# Mutating a nanobody against a tetratricopeptide repeat protein

The target was a tetratricopeptide repeat protein from Methanomicrobiales.

Target sequence: MQKKIMSISPDAQYFFRLALDAEAGENPQSVLEYFDRAIAMEPAYASAWNEKANFLDQMGELDMALVCYDRALTIDPNAAEAWFNKGLTLKKMGRDEDAVSCINRGIELAIG

Starting nanobody binder, numbered sequentially rather than by an antibody scheme: QVQLVESGGGLVQPGGSLRLSCAASGSIISNSSHGWYRQAPGKQRELVAHINPDGSTSYADSVKGRFTISRDNAKNTVYLQMNSLKPEDTAVYYCNEEVRRPPPGFGGRYRREQSWGQGTQVTVSS

Computed backbone of the complex, before any changes:
Amino acid sequence: MQKKIMSISPDAQYFFRLALDAEAGENPQSVLEYFDRAIAMEPAYASAWNEKANFLDQMGELDMALVCYDRALTIDPNAAEAWFNKGLTLKKMGRDEDAVSCINRGIELAIG
Amino acid sequence: QVQLVESGGGLVQPGGSLRLSCAASGSIISNSSHGWYRQAPGKQRELVAHINPDGSTSYADSVKGRFTISRDNAKNTVYLQMNSLKPEDTAVYYCNEEVRRPPPGFGGRYRREQSWGQGTQVTVSS
């Protein structure tokens, strides 16, 4: 995904990478802390919101995942991945019509 | 089939400089993100420097102003320029490449696939 014209703080990017590394490791409780540090330093960090949402979904925190996807989509409404991921979370919640709408939006944006 | 080969490590005096290289094959480095990690004896591996496909970079606080990550797309090589080296920089340094893969069909999420080099030893000692 190509970044927005606004640059993301290097410090925010470092914590974002720490969060991603923590997902693969043995420190799941650090994951949210690192995402939250990145977001605190750069509230308009759409990728951090999207990945935090993915992690929350994995933990079963589906409502909070939707909040985070919506934050990412407010920052970047053309983020195809975030639309697609939101749709997958909605499907888990049994909200099939909303899920299909989000997934289709993500596909439309990915095709161009 | 991605292979990453680090080189450029060695013994250096405090205050000295080294340039680490990470030659990639089986991938095009401009399409991936790359990181340099280091691990000293008895310590956990730590992220030192990272570069995204768009060229943006980030660094650990302990190396800011001293280390620079960069790429040479023509040589398919990622670099770490290390200046003002200190004994605490002594470690094995590893190159990492991460590629985001689209999900197969619509049943999954994007996946992160990582490749690691074998490591190169950097020793900073008087």
């Amino acid at each position: 995904m190509q970044k927005k014209i606004m640059s993301i703080s290097p410090d925010a990017q470092y914590f974002f990478r720490l969060a991603l590394d923590a997902e693969a490791g043995e420190n799941p409780q650090s994951v949210l802390e690192y995402f939250d540090r990145a977001i605190a330093m750069e509230p308009a960090y759409a990728s951090a919101w999207n990945e935090k949402a993915n992690f929350l979904d994995q933990m079963g925190e589906l409502d909070m995942a939707l909040v985070c996807y919506d934050r990412a989509l407010t920052i970047d409404p053309n983020a195809a991945e975030a639309w697609f991921n939101k749709g997958l979370t909605l499907k888990k919640m049994g909200r099939d019509e909303d899920a299909v709408s989000c997934i289709n939006r993500g596909i439309e944006l990915a095709i161009g | 089939q991605v292979q990453l080969v680090e080189s450029g490590g060695g013994l250096v005096q405090p205050g000295g400089s080294l340039r680490l290289s990470c030659a990639a094959s089986g991938s095009i480095i401009s399409n991936s993100s790359h990181g340099w990690y280091r691990q000293a004896p008895g310590k956990q591996r730590e992220l030192v420097a990272h570069i995204n496909p768009d060229g943006s970079t980030s660094y650990a606080d302990s190396v800011k102003g001293r280390f620079t990550i960069s790429r040479d797309n023509a040589k398919n090589t990622v670099y770490l320029q290390m200046n003002s080296l200190k004994p605490e920089d002594t470690a094995v340094y590893y190159c990492n490449e991460e590629v985001r893969r689209p999900p197969p069909g619509f049943g999954g999420r994007y996946r992160r696939e990582q490749s690691w080099g074998q490591g190169t030893q950097v020793t900073v000692s008087s």

Every structure and binding effect described here was predicted by computation, not measured.

## Round 1: Ser58 to Asp

When the binder took on Ser58 to Asp in CDR2, its predicted engagement with the target was severely impaired. The serine had nestled against the target's Pro10, Gln13 and Tyr14, whereas the mutant could not be placed reliably. This snug site probably had little room for a larger side chain, and the target's nearby Asp11 may also have repelled the new charge.

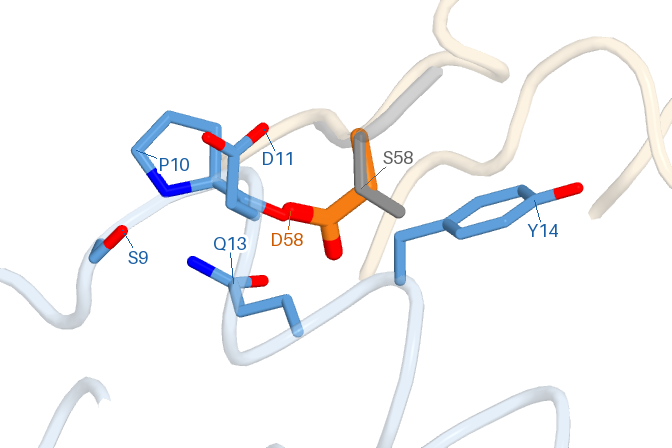
Ser58 to Asp, overlaid on the earlier pose near target Pro10, Asp11, Gln13 and Tyr14, with the old side chain gray, the new one orange and target residues blue. Only one of the repeated predictions is pictured each time, with dashes for its possible hydrogen bonds; a bond that most other predictions lack is treated as absent in the text.

## Round 2: Ile28 to Asp

With Ile28 to Asp, the binder was predicted to rank alongside the starting design. Neither side chain at this CDR1 position made lasting contact with the target, which probably explained why swapping a hydrocarbon for a charge mattered so little. The mutation was not kept.

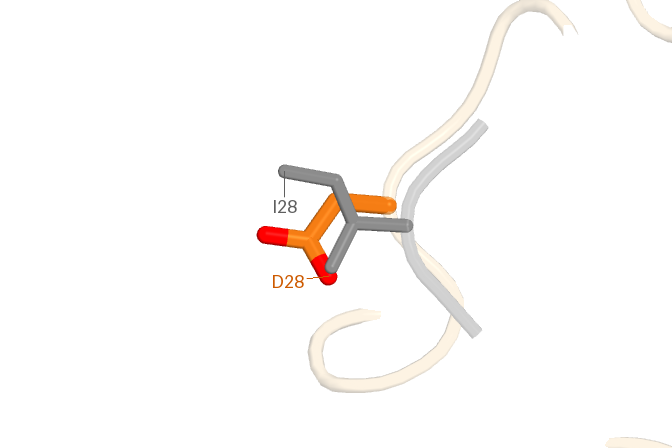
Ile28 to Asp, with no target residue close enough to draw.

## Round 3: Pro102 to Gly

The expectation for Pro102 to Gly was much weaker binding. This CDR3 proline had no steady contact with the target, so lost contacts could not explain why the mutant lacked a dependable pose. Proline restricts a backbone while glycine frees it, and the loop may have needed that stiffness to present its other side chains.

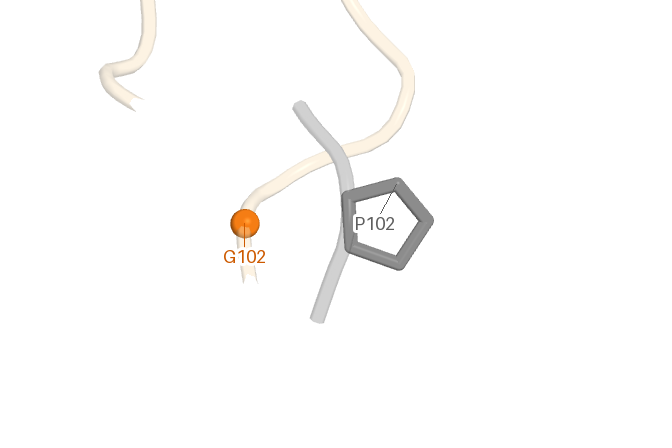
Pro102 to Gly, with no target residue near enough to show.

## Round 4: Phe106 to Leu

Phe106 to Leu was marked down in the predictions as a probably worse binder. The CDR3 phenylalanine had rested on a hydrophobic patch formed by the target's Phe84 and Ile107. Leucine kept Ile107 but lost Phe84, suggesting that in this loop the smaller side chain covered the patch less fully. The starting design remained the best so far.

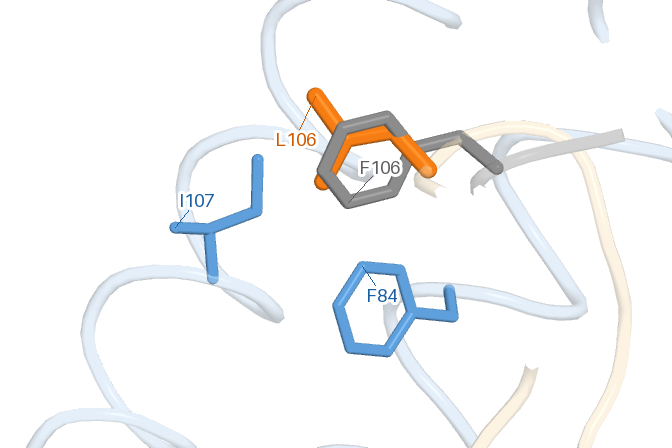
Phe106 to Leu beside target Phe84 and Ile107.

## Round 5: Ser56 to Glu

In the presence of Ser56 to Glu, modelled binding appeared greatly diminished. The CDR2 serine had hydrogen-bonded to the target's Gln13, and the mutant settled into no trustworthy pose. Glutamate can accept hydrogen bonds, but its longer, charged side chain was probably a poor substitute for a short hydroxyl.

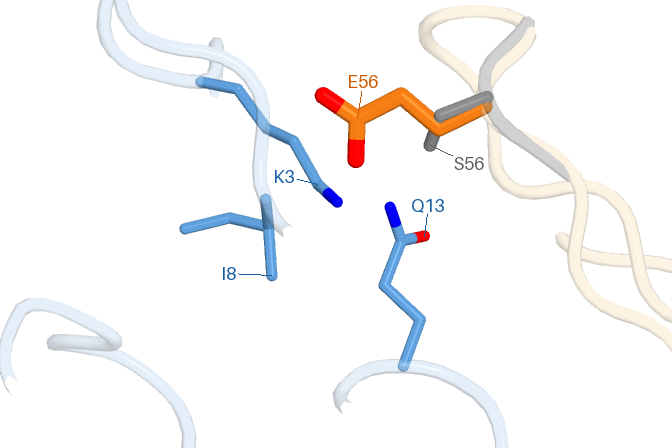
Ser56 to Glu, overlaid on the earlier pose near target Lys3, Ile8 and Gln13.

## Round 6: Glu98 to Asp and Arg100 to Asn

The variant with Glu98 to Asp and Arg100 to Asn behaved in the predictions as a badly compromised binder. In CDR3, Glu98 had formed a salt bridge with the target's Arg17, and Arg100 with its Glu51 and Glu81. The mutant's placement was uncertain. Aspartate kept the charge but shortened the reach, while asparagine gave up both charge and reach, so either could have been responsible.

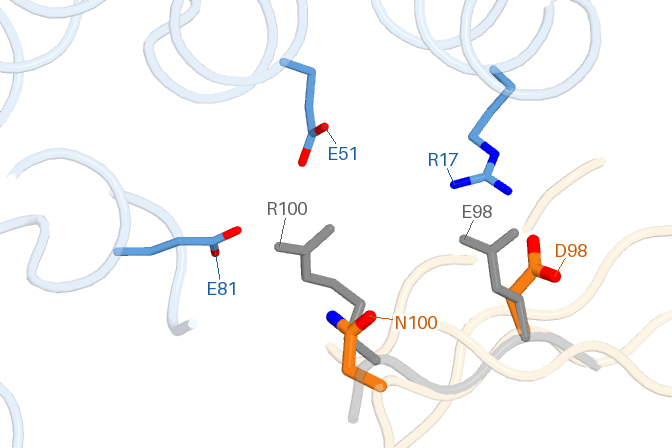
Glu98 to Asp and Arg100 to Asn, overlaid on the earlier pose near target Arg17, Glu51 and Glu81.

## Round 7: Ser56 to Leu and Arg109 to Lys

Given Ser56 to Leu and Arg109 to Lys, the binder was expected to engage the target far less well. No convincing pose emerged. Arg109 in CDR3 had hydrogen-bonded to the target's Asn54, Tyr69, Asn85 and Thr89, paired with Asp57, and lain against Leu88. Lysine kept the charge but lacked the flat guanidinium group that can donate hydrogen bonds in several directions. Leucine at 56 also removed the hydroxyl that had bonded to target Gln13, so the blame could not be divided.

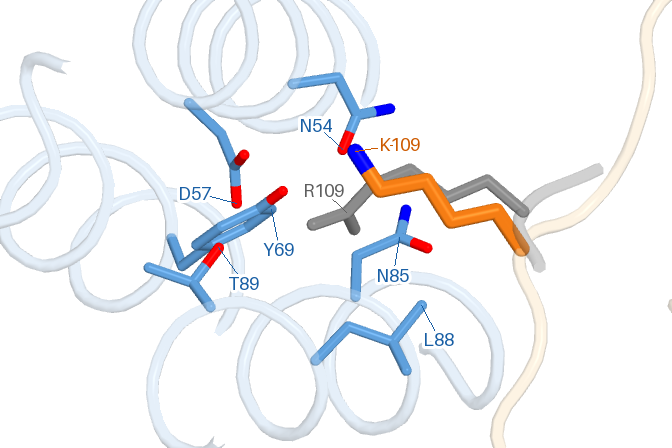
Arg109 to Lys among target Asn54, Asp57, Tyr69, Asn85, Leu88 and Thr89.

## Round 8: Glu98 to Met and Arg109 to Ser

With Glu98 to Met and Arg109 to Ser, the binder's predicted rank fell far below the best design so far. The complex could not be modelled with confidence. Methionine had no charge to offer the target's Arg17, and serine was presumably too short for the polar network around target Asp57. Either loss might have sufficed.

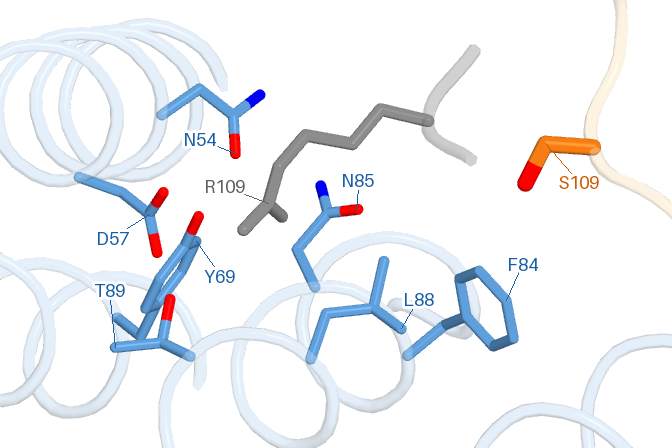
Arg109 to Ser, overlaid on the earlier pose near target Asn54, Asp57, Tyr69 and Asn85.

## Round 9: Asp54 to Asn and Arg100 to Ile

The forecast for Asp54 to Asn together with Arg100 to Ile was a steep loss of binding. The mutant had no reliable pose. The binder's Asp54, in CDR2, had made no steady target contact, whereas isoleucine at 100 could not replace the salt bridges to target Glu51 and Glu81. That made Arg100 the likelier cause, although it was not tested alone.

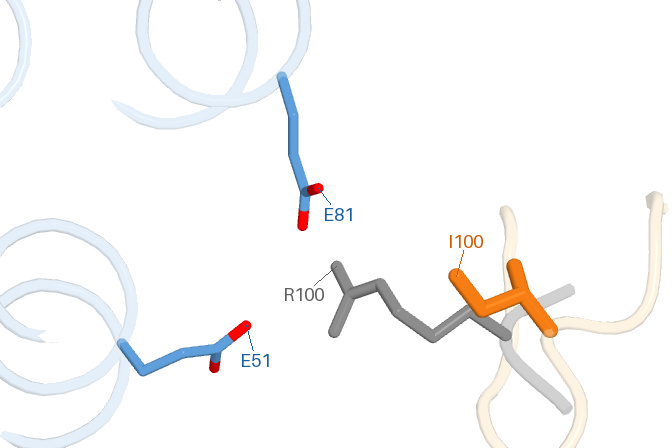
Arg100 to Ile, overlaid on the earlier pose near target Glu51 and Glu81.

## Round 10: Arg101 to Ile and Phe106 to Leu

Arg101 to Ile combined with Phe106 to Leu was assessed by computation as a probably better binder. Both mutations were carried forward in the new best design so far. Leu106 now reached both Phe84 and Ile107 of the target, although the binder's Arg109 gave up a hydrogen bond to target Asn85.

Because Phe106 to Leu alone had fared worse in round 4, Arg101 to Ile made the difference, at least alongside leucine. Neither residue at 101 touched the target steadily, so the effect was probably indirect. Perhaps the branched isoleucine shaped CDR3 in a way that seated Leu106 better.

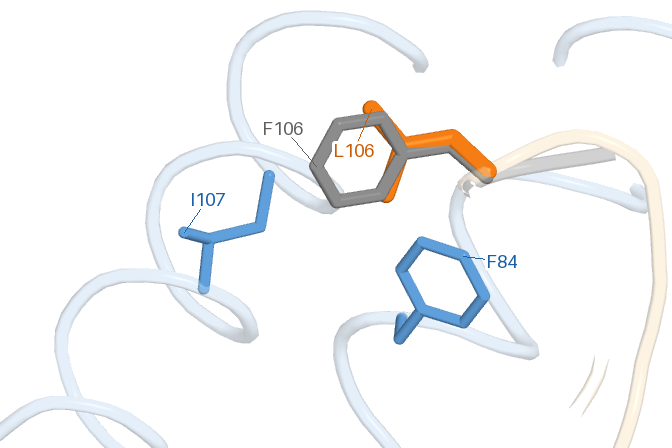
Phe106 to Leu against target Phe84 and Ile107.

## Round 11: Ser58 to Trp and Arg112 to Lys

In the presence of Ser58 to Trp and Arg112 to Lys, predicted binding appeared sharply reduced. No credible pose was found. Tryptophan probably overfilled the serine's site against target Pro10, Gln13 and Tyr14. In CDR3, Arg112 had lain on target Leu20 and formed salt bridges with Glu23 and Glu51, a geometry that the shorter lysine may not have matched. The two effects could not be separated.

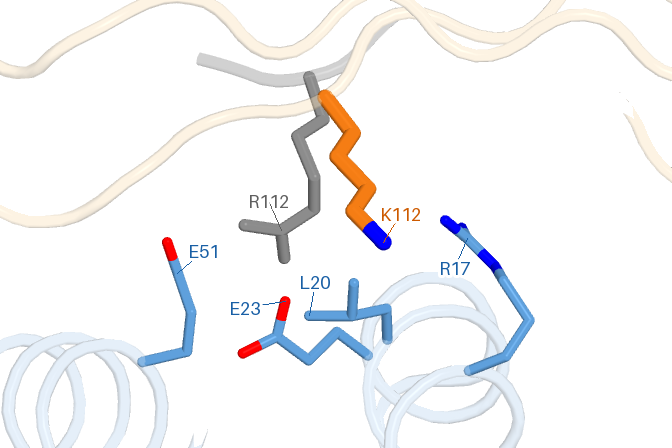
Arg112 to Lys, overlaid on the earlier pose near target Arg17, Leu20, Glu23 and Glu51.

## Round 12: Ile28 to Asp

The Ile28 to Asp variant, now built on the round 10 design, behaved as its equivalent in the predictions. This CDR1 position again stayed out of steady contact with the target before and after mutation, so the altered CDR3 had apparently given it no new role. Isoleucine was retained.

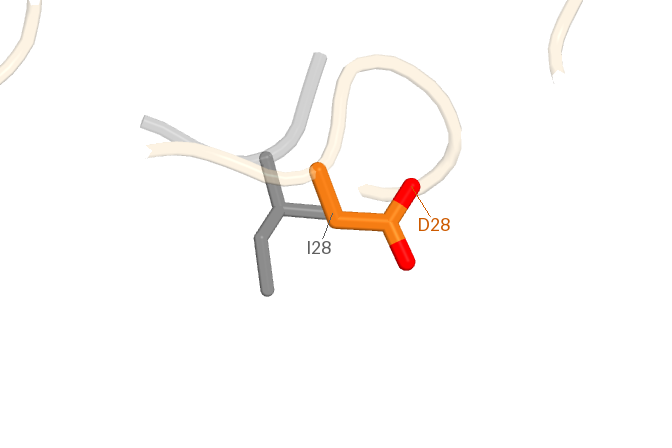
Ile28 to Asp, with no target residue within drawing range.

## Round 13: Gln114 to Arg

When the binder took on Gln114 to Arg, its predicted engagement with the target was enhanced. In the best design so far, this CDR3 glutamine had hydrogen-bonded to the target's Asp21. Arginine turned that contact into a salt bridge, and the added charge attraction apparently outweighed the loss of the bridge between binder Arg112 and target Glu23. The mutation was carried forward, joining Ile101 and Leu106.

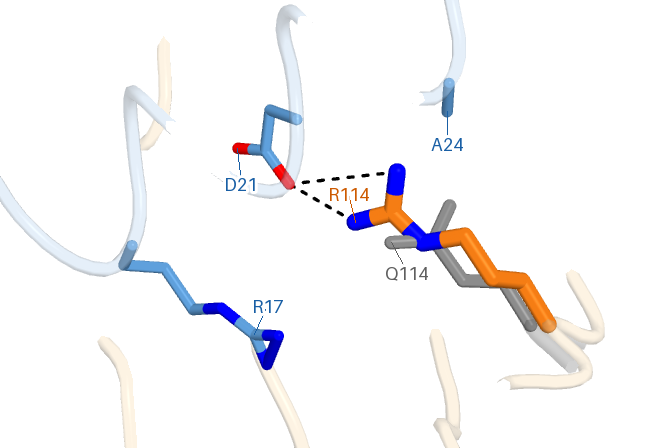
Gln114 to Arg near target Arg17, Asp21 and Ala24.

## Round 14: Gly105 to Phe and Leu106 to Phe

With Gly105 to Phe and Leu106 to Phe, the binder was expected to rank about level with the best design so far. Position 105 made no lasting target contact either way. Phe106 covered the target's Phe84 and Ile107, as leucine had, and also reached Ala110, while binder Arg109 no longer sat close to the like charge of target Lys92. These seemingly helpful shifts brought no clear gain, and neither mutation was kept.

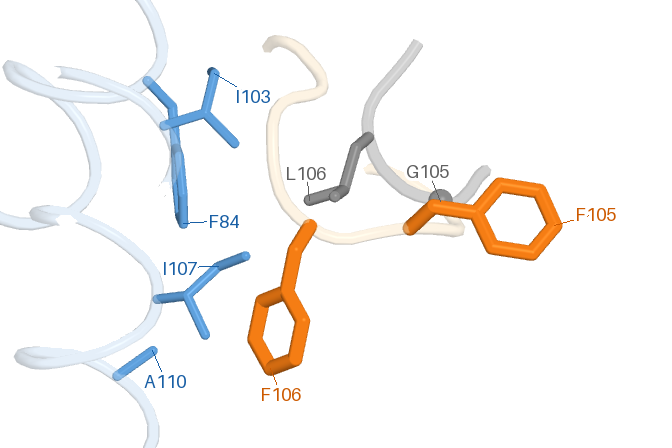
Gly105 to Phe and Leu106 to Phe near target Phe84, Ile103, Ile107 and Ala110.

## Round 15: Ser58 to Leu and Leu106 to Val

The prediction for Ser58 to Leu with Leu106 to Val was a major weakening of binding. Leu58 still touched the target's Gln13 and Tyr14 but lost Pro10. Hydrogen bonds from the binder's Leu47 backbone to target Tyr14 and from binder Ser56 to target Gln13 also disappeared, as though the extra bulk had pried the surfaces apart. Val106 only grazed target Phe84 and lost Ile107, probably because it was too short. Both changes may have contributed.

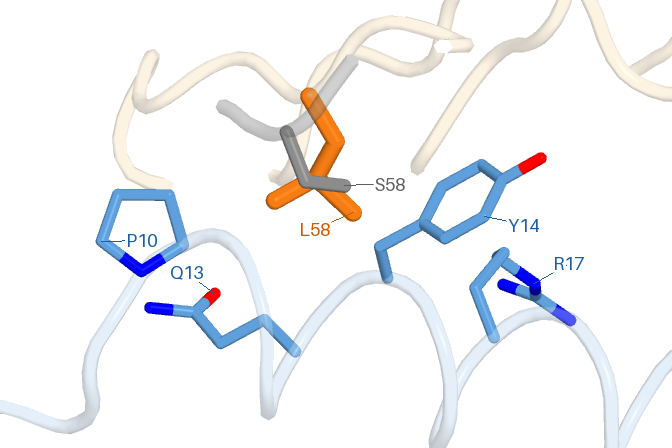
Ser58 to Leu beside target Pro10, Gln13, Tyr14 and Arg17.

## Round 16: Arg112 to Ser

Arg112 to Ser emerged from the calculation as probably a far worse binder. The arginine had rested on the target's Leu20 and paired with Glu51, despite lying near the positive Arg17. With serine there was no dependable pose. This single mutation suggested that the long side chain and its salt bridge were worth more than any relief from repulsion.

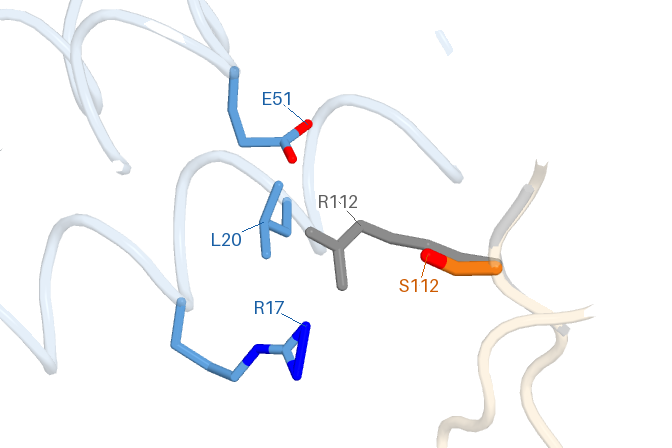
Arg112 to Ser, overlaid on the earlier pose near target Arg17, Leu20 and Glu51.

## Round 17: Asn52 to His and Arg109 to Asn

In the presence of Asn52 to His and Arg109 to Asn, computed binding appeared much poorer. In CDR2, His52 preserved the hydrogen bond to the target's Gln13 and added packing against it. Asn109, however, merely brushed target Asn85 and Leu88, abandoning the hydrogen-bond network and the salt bridge to Asp57. New bridges from binder Arg100 to target Glu51 and binder Arg112 to target Glu23 did not compensate. The contacts pointed to position 109, without isolating it.

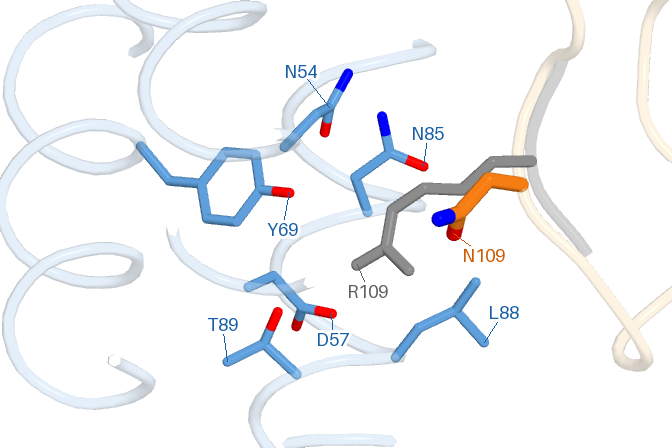
Arg109 to Asn among target Asn54, Asp57, Tyr69, Asn85, Leu88 and Thr89.

## Round 18: Pro53 to Ile and Arg114 to Gln

The variant with Pro53 to Ile and Arg114 to Gln behaved as a heavily compromised binder in the predictions. Gln114 lost the salt bridge to the target's Asp21, making only glancing contact with it and Arg17, and binder Arg112 switched from target Glu51 to Glu23. Undoing the round 13 mutation plausibly cost something. Position 53 had no steady target contact in either form, but removing its proline may also have disturbed CDR2.

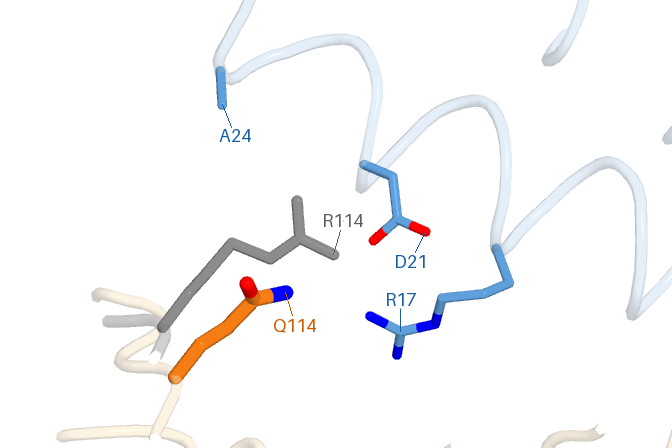
Arg114 to Gln near target Arg17, Asp21 and Ala24.

## The best design and what the target favored

The best design overall came from round 13 and carried Arg101 to Ile, Phe106 to Leu and Gln114 to Arg. It was predicted to bind far better than the starting nanobody, with a confidently modelled interface.

Final sequence: QVQLVESGGGLVQPGGSLRLSCAASGSIISNSSHGWYRQAPGKQRELVAHINPDGSTSYADSVKGRFTISRDNAKNTVYLQMNSLKPEDTAVYYCNEEVRIPPPGLGGRYRRERSWGQGTQVTVSS

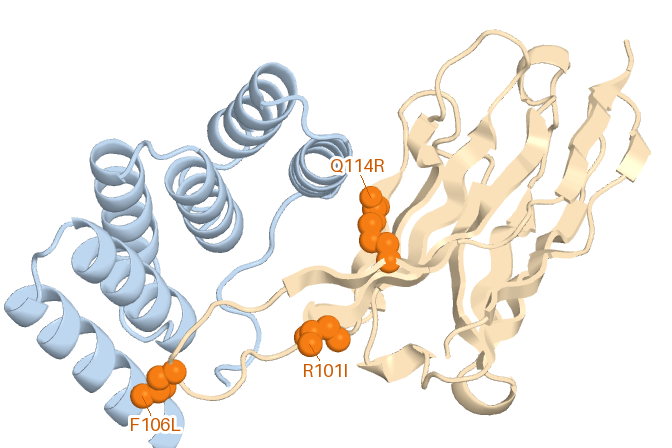
The final complex, with the target pale blue, the binder pale orange and the side chains that differ from the start as orange spheres.

The predictions favored long, positive CDR3 side chains facing the target's acidic residues: Arg114 at Asp21, Arg112 at Glu51, Arg100 at Glu81, and Arg109 at Asp57 and its polar neighbors. Binder Glu98 supplied the opposite charge for target Arg17. The evidence was direct for positions 112 and 114, while 98, 100 and 109 had changed only in double mutants.

The target's Phe84 and Ile107 suited a sizeable hydrophobic residue at binder position 106, either phenylalanine or leucine accompanied by Ile101. Around target Gln13 and Tyr14, the predictions favored the small, polar Ser56 and Ser58. The binder's Tyr37, Leu47 and His50 also held target Asp21, Tyr14 and Arg17, respectively, but were never varied.

The changes to avoid, on these predictions, were enlarging either serine, shortening or neutralizing the charged CDR3 contacts, and loosening the loop by replacing Pro102 with glycine.